# Nanobody substitutions against a putative sterol carrier protein

The target is a putative sterol carrier protein from Brevibacillus.

Target sequence: MLQELETLADRINQDPSTIEGWLAVYQFDVSGERGGTYQVRFCDNQVQVMEGNSNQAQCTLQLSDTNFAKLLRKQLNPTAAVMLGKIKIKGDITLALQLQRLLA

Starting nanobody, numbered sequentially along the chain: EVQLVESGGGLVQPGGSLRLSCAASGFTFSPVVMAWYRQAPGKGRELVAGIILGRYIAYADSVKGRFTISRDNAKNTLYLQMNSLRPEDTAVYYCAAAEMRGGVYTGNFHWGQGTLVTVSS

This is the structural model for those sequences.
């Protein structure tokens, strides 16, 4: 799953106008065999992907490896996924909705 | 203590209308998600409609165009206007609201006791 996140981050960093002014740390707790703990940091018009939980995250998204793959491929509606329990959000849900602009 | 109390269910003929209400109380922090779910006999609970931050709305395909969800934040009440009712809408309808701890959404829901809607000739 890390490689898919890094691919998304590289795409955004090639044209960071879509994240101008963003300042947040997101955490993804991904369950399943391909899962892991990942952090995505938005700062200074750049996206940084990190493995683990070494930073304080303002928003944590918890989901399966299958649903995470669908989310990154824009095959999962984030609003419906939250309501169906496919994505559990802890923390600032406004930040989760802001992230939807990149993944929907 | 958080309580969700549904009302407005009943028996109605096909093509009729009902308005469900869910009175929410006991929240220290306003729930960021509220939703209606339903469960027909012998079936699993399914999403009917949901609203996030009083703004972002989703409907099940089967009710789209017929049902309208709304929320009155001042009264802390969730509504479901159900029009053009069909026999397949027969179910117990449950109000759900985000569990909040210290102003933070936990990822879990509080549930009401449900209100029965029967659509039959």
């Amino acid at each position: 799953m890390l490689q898919e996140l890094e691919t998304l981050a590289d795409r955004i960093n090639q044209d960071p106008s879509t994240i101008e002014g963003w300042l947040a740390v997101y955490q993804f707790d991904v369950s399943g065999e391909r899962g892991g703990t990942y952090q995505v940091r938005f700062c200074d018009n750049q996206v940084q992907v990190m493995e683990g939980n070494s930073n304080q995250a303002q928003c944590t998204l918890q989901l399966s490896d299958t649903n995470f793959a669908k989310l990154l491929r824009k095959q999962l509606n984030p609003t419906a996924a939250v309501m169906l329990g496919k994505i559990k959000i802890k923390g600032d849900i406004t930040l989760a909705l802001q992230l939807q602009r990149l993944l929907a | 203590e958080v309580q969700l109390v549904e009302s407005g269910g009943g028996l109605v003929q096909p093509g009729g209308s009902l308005r469900l209400s869910c009175a929410a109380s006991g929240f220290t922090f306003s729930p960021v998600v509220m939703a209606w779910y339903r469960q027909a006999p012998g079936k699993g609970r399914e999403l009917v409609a949901g609203i996030i931050l009083g703004r972002y709305i989703a409907y099940a395909d089967s009710v789209k165009g017929r049902f309208t969800i709304s929320r009155d934040n001042a009264k802390n009440t969730l509504y479901l206007q159900m029009n053009s009712l069909r026999p397949e809408d027969t179910a117990v309808y449950y109000c759900a609201a985000a569990e909040m701890r210290g102003g933070v959404y936990t990822g879990n829901f509080h549930w009401g006791q449900g209100t029965l809607v029967t659509v039959s000739s």

All structures and effects described here come from computer prediction, and none is measured.

## The nanobody's CDR loops

The first mutant changes the binder's Ile51 to Leu in CDR2. The starting design, which is the initial baseline, has no reliable placement on the target, so Ile51 has no assignable contacts. Predicted affinity decreases. The mutant's placement is also uncertain, leaving the loss unexplained.

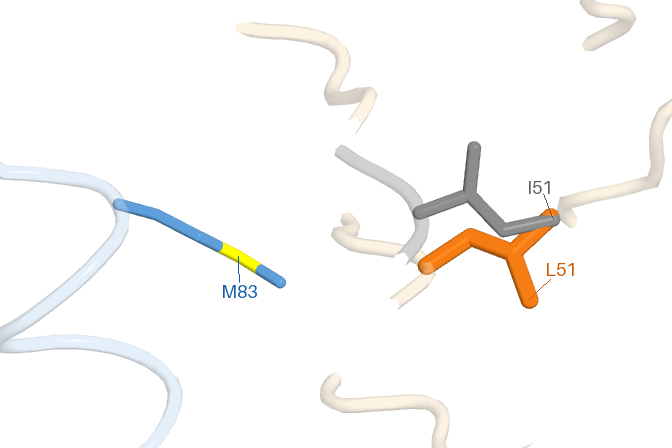
Ile51 to Leu, with the old side chain in gray, the new one in orange and the target's Met83 in blue. Throughout, dashed lines are the polar contacts of just the one model drawn; only those that persist from model to model count as bonds in the text.

The next mutant combines Gly50 to Leu in CDR2 with Thr106 to Glu in CDR3, again at positions without defined contacts. Predicted affinity decreases. No dependable complex emerges, and the effects of the two substitutions cannot be separated.

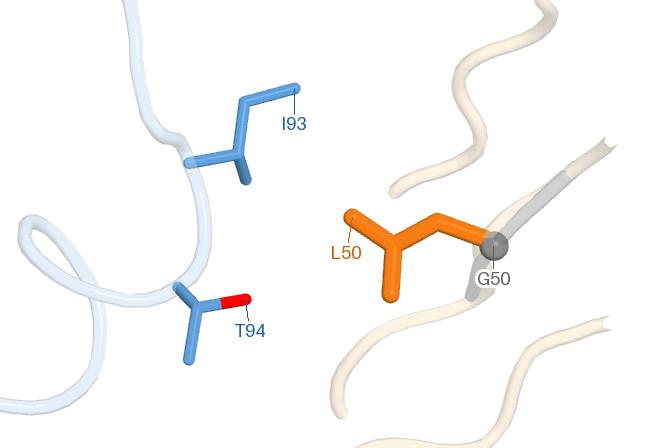
Gly50 to Leu with target Ile93 and Thr94, the previous binder laid onto the mutant's pose.

In CDR3, Asn108 to Arg is paired with Phe109 to Tyr, neither original residue having a known partner. Predicted affinity is essentially unchanged. The binding mode stays unresolved, and the starting design remains the baseline.

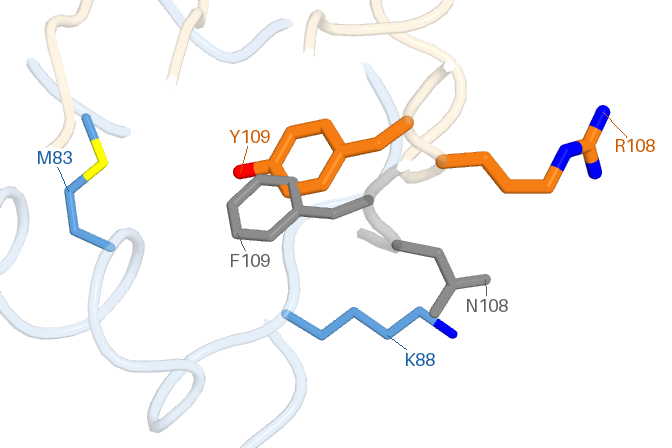
Asn108 to Arg and Phe109 to Tyr, with target Met83 and Lys88.

Val104 to Thr exchanges a methyl group for a hydroxyl at another CDR3 position with undefined contacts. Predicted affinity increases greatly, and this mutant becomes the baseline. The binder now has a defined placement, in which Thr104 only grazes target Ile89 and Lys90. Such light contact does not explain so large a gain.

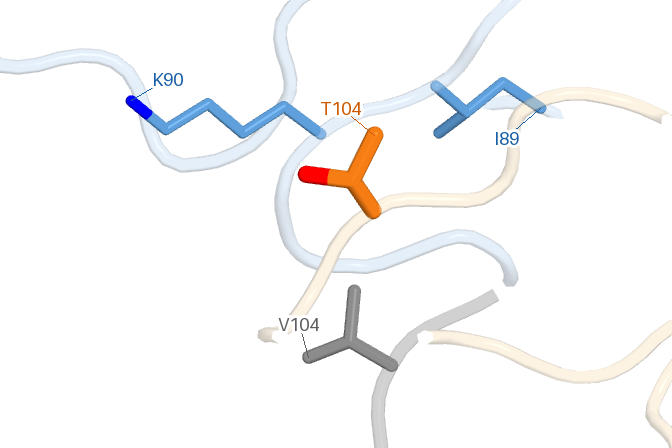
Val104 to Thr with target Ile89 and Lys90, the previous binder laid onto the mutant's pose.

Phe29 to Ser removes a CDR1 ring that has no consistent contact with the target. Predicted affinity holds about level, and Phe29 is retained. Serine makes no lasting contact either, which suggests that the position lies outside the interface.

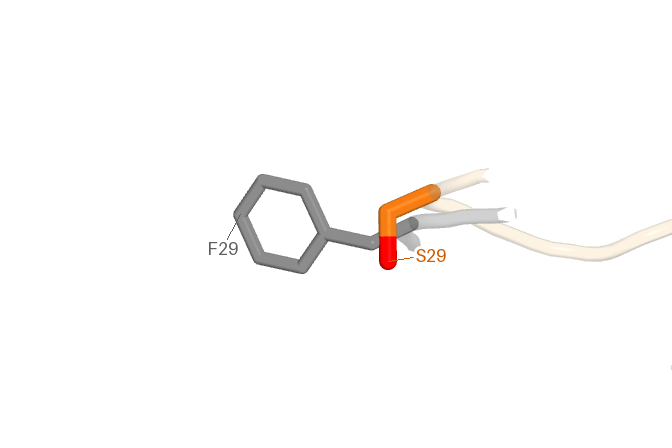
Phe29 to Ser, with no target residue close enough to be drawn.

## Positions facing target Met83, Lys90 and Leu97

Thr104 to Ala and Phe109 to Arg are made together in CDR3. In the baseline, Thr104 brushes target Ile89 and Lys90, while Phe109 rests against target Met83. Predicted affinity decreases. Ala104 lies against target Lys90, and Arg109 forms a hydrogen bond to the backbone of target Met83. A charged group may suit the nonpolar methionine's surroundings less well than a ring does, although either substitution could be responsible.

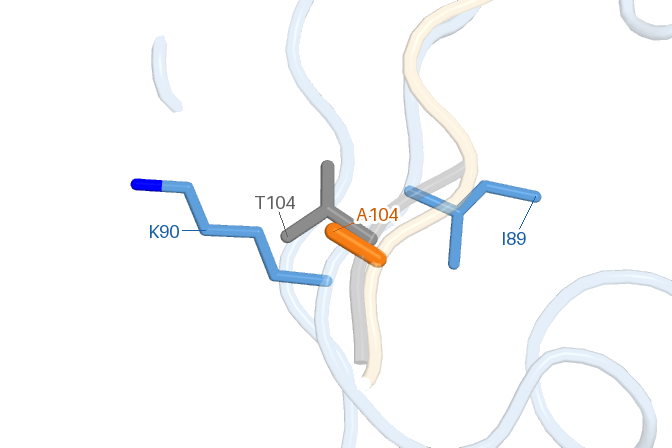
Thr104 to Ala, with target Ile89 and Lys90.

Tyr56 to Glu replaces a CDR2 ring that lies against target Leu97. A large decrease in predicted affinity follows, and the binder can no longer be placed reliably. This baseline may depend on the ring's hydrophobic contact with the leucine.

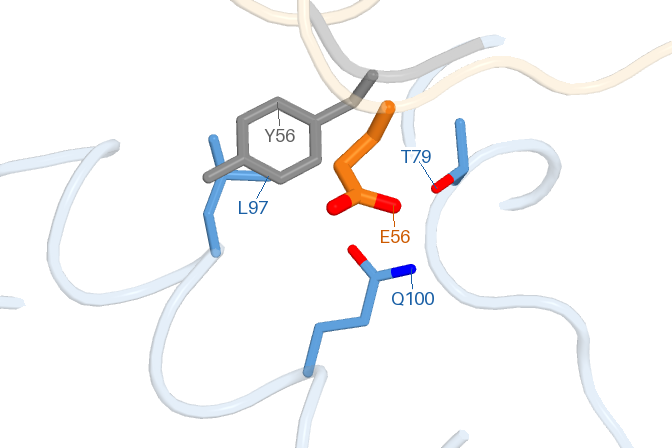
Tyr56 to Glu, with target Thr79, Leu97 and Gln100.

Another CDR3 mutant combines Thr104 to Val, which restores the starting residue, with Gly107 to Ala. Thr104 lightly touches target Ile89 and Lys90, as Gly107 does target Gly85. Predicted affinity increases, and both substitutions enter the baseline. Val104 sits against target Lys90, Ala107 skims target Val82, Met83 and Gly85, and the binder's Thr106 gains contact with target Lys88.

This mutant differs from the starting design only by Ala107, so threonine at 104 is not required for a defined complex. Alanine is less flexible than glycine and may steady the loop.

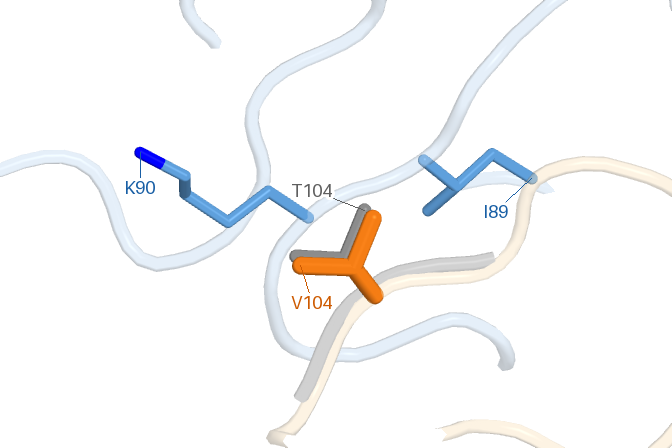
Thr104 to Val, with target Ile89 and Lys90.

Phe109 to Tyr, now made alone, adds a hydroxyl to the ring resting on target Met83. The result is an increase in predicted affinity, and Tyr109 is carried forward. It hydrogen-bonds to the backbone of target Met83. Arg109 also bonds to that backbone in a less favorable mutant, so the benefit probably comes from offering the bond on an uncharged aromatic side chain. The earlier pairing of Tyr109 with Arg108 shows no gain, perhaps because that binder lacks a settled position.

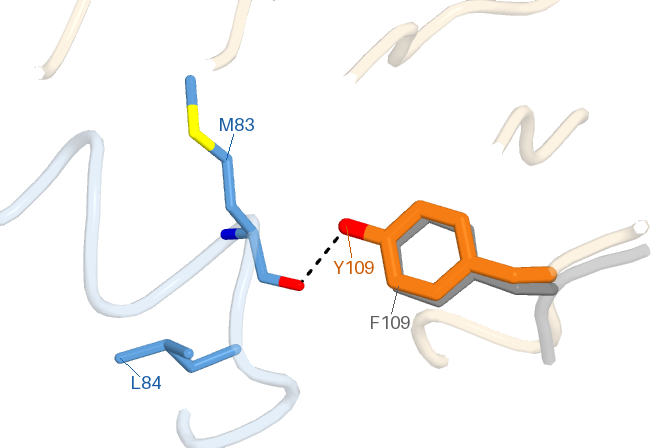
Phe109 to Tyr, with target Met83 and Leu84.

## The target's Ile89 strand and Met83 helix

Tyr105 to Ser shortens a CDR3 residue that contacts target Val82, Ile89 and Ile93. The tyrosine also hydrogen-bonds to the backbone of target Val82, and its main chain pairs with that of target Ile89. Predicted affinity decreases sharply.

Ser105 contacts target Lys88 instead, and the binder's Val104 takes over the pairing with target Ile89 while leaving target Lys90. Binder Gly103 loses its backbone bond to target Gly91. Farther away, binder Val33 replaces Ala58 against target Met83, and binder Tyr56 meets target Thr79. The small polar side chain appears to let CDR3 slip along the target strand.

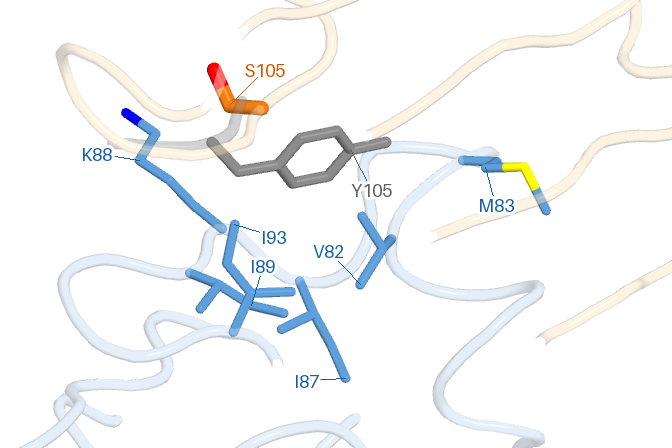
Tyr105 to Ser, with target Val82, Met83, Ile87, Lys88, Ile89 and Ile93.

Gly50 to Asp in CDR2 accompanies Tyr109 to Val. Gly50 just reaches target Met83, whose backbone is bonded to Tyr109. There is a large decrease in predicted affinity, and no reliable placement remains. Valine cannot make the tyrosine's hydrogen bond, and aspartate would put a charge beside the methionine, so either could contribute.

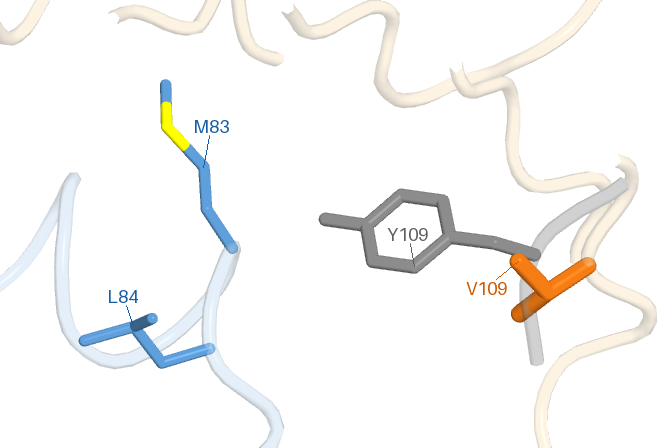
Tyr109 to Val with target Met83 and Leu84, the mutant laid onto the baseline's pose.

Val33 to Thr in CDR1 is combined with Tyr109 to Trp. Val33 has only marginal contact with target Met83, the hydrogen-bond partner of Tyr109. Predicted affinity decreases greatly, and the binding mode becomes uncertain. The bulkier tryptophan may fail to reproduce the tyrosine's bonding geometry, but the added polarity at 33 could also matter.

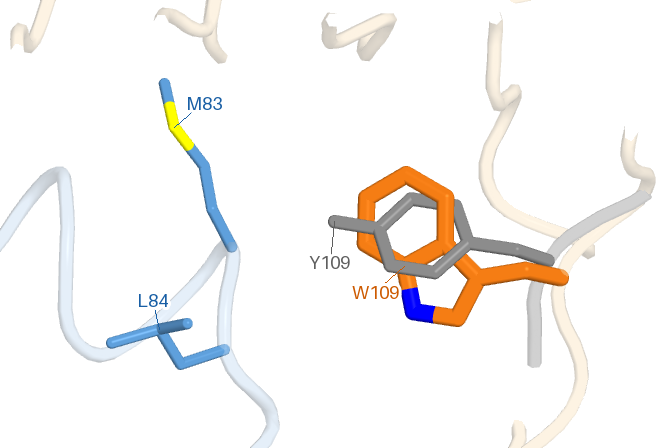
Tyr109 to Trp with target Met83 and Leu84, the mutant laid onto the baseline's pose.

## Positions facing target Ile93 and Leu97

Tyr56 to Ile is made with Tyr105 to Phe. In this baseline Tyr56 lies against target Leu97 and Gln100, while Tyr105 spans target Val82, Ile89 and Ile93. Predicted affinity decreases. Ile56 keeps only target Leu97. Phe105 still touches target Val82 and Ile93 and pairs with the Ile89 backbone, but it loses the hydrogen bond to Val82 and the packing against Ile89. The cost cannot be assigned to either substitution alone.

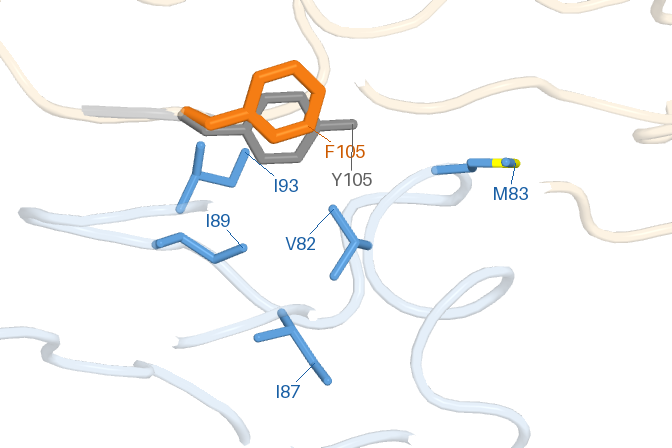
Tyr105 to Phe, with target Val82, Met83, Ile87, Ile89 and Ile93.

Tyr105 to Val removes both the ring spanning those three target residues and the hydroxyl bonded to target Val82. Predicted affinity changes little, and the baseline keeps tyrosine. Val105 preserves the backbone pairing with target Ile89 and the contact with target Ile93, although binder Leu53 and Tyr56 lose target Leu97 and Gln100, respectively. Set beside the serine result, this suggests that a hydrophobic side chain reaching Ile93 holds the loop in register, and that the hydroxyl is dispensable.

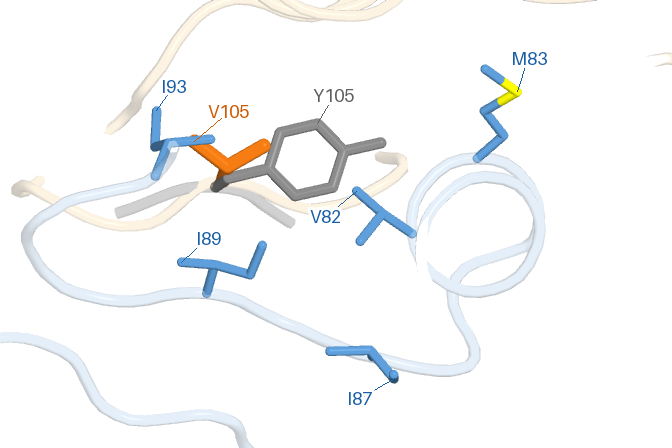
Tyr105 to Val, with target Val82, Met83, Ile87, Ile89 and Ile93.

Tyr56 to Glu is repeated on the current baseline, where the ring contacts target Leu97 and Gln100. Predicted affinity stays about the same, and the substitution is not adopted. Glu56 maintains contact with target Leu97 and hydrogen-bonds to target Gln100. The two baselines tested differ only at 104, 107 and 109, so a better-anchored CDR3 may explain why the earlier large loss does not recur.

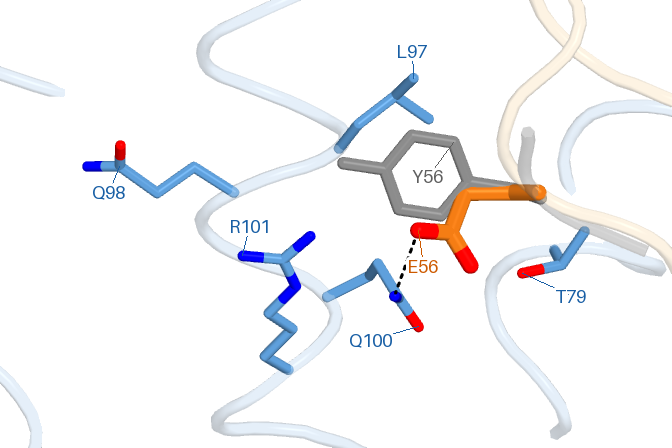
Tyr56 to Glu, with target Thr79, Leu97, Gln98, Gln100 and Arg101.

Tyr56 to His is paired with Tyr105 to Ala, replacing one ring on target Leu97 and Gln100 and another on target Val82, Ile89 and Ile93. Predicted affinity decreases steeply. His56 retains target Leu97, but Ala105 has no stable contact, and the backbone pairing with target Ile89 passes to binder Val104. The same shift occurs with Ser105, which points toward position 105 without excluding an effect of His56.

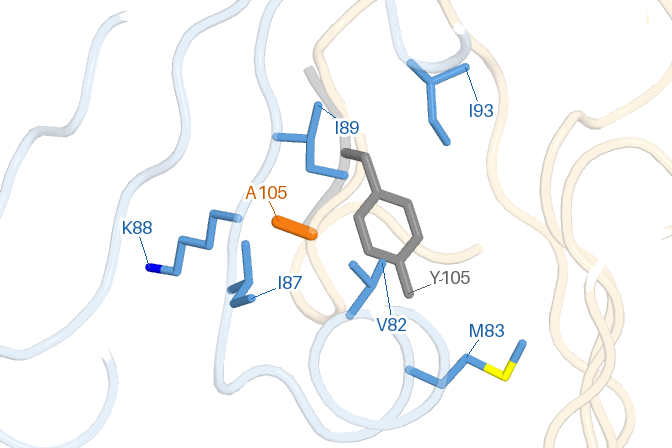
Tyr105 to Ala, with target Val82, Met83, Ile87, Lys88, Ile89 and Ile93.

## The whole interface

The best design overall differs from the start by Gly107 to Ala and Phe109 to Tyr. Its predicted affinity is far higher, and its interface is modelled with confidence.

Final sequence: EVQLVESGGGLVQPGGSLRLSCAASGFTFSPVVMAWYRQAPGKGRELVAGIILGRYIAYADSVKGRFTISRDNAKNTLYLQMNSLRPEDTAVYYCAAAEMRGGVYTANYHWGQGTLVTVSS

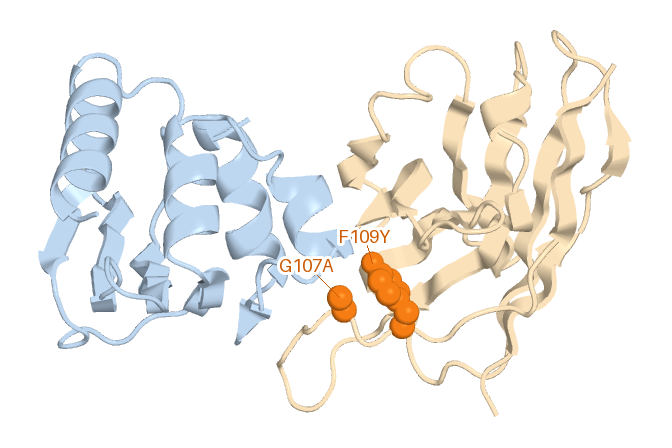
The final complex, with the target in pale blue, the binder in pale orange and the side chains that differ from the start as orange spheres.

The predictions favor a binder that pairs CDR3 with the target's strand while covering the hydrophobic faces of its helices. Binder Gly103 and Tyr105 make backbone bonds to target Gly91 and Ile89, with binder Val104 and Thr106 against target Lys90 and Lys88. Binder Leu47, Ile52 and Ala58 surround target Met83, whose backbone bonds to binder Tyr37 and Tyr109. Binder Val32, Leu53, Tyr56 and Met100 cover the target helix bearing Ile93 and Leu97.

Among the positions tested, the predictions favor alanine at 107 alongside valine at 104, tyrosine at 109, and a hydrophobic residue at 105 that reaches target Ile93, such as tyrosine or valine. Tyrosine is the safer choice at 56, where glutamate is tolerated only with the final CDR3. They disfavor leucine at 51 in the starting design and very small side chains at 105. On the weaker evidence of paired substitutions, they also advise against leucine or aspartate at 50 and arginine, valine or tryptophan at 109.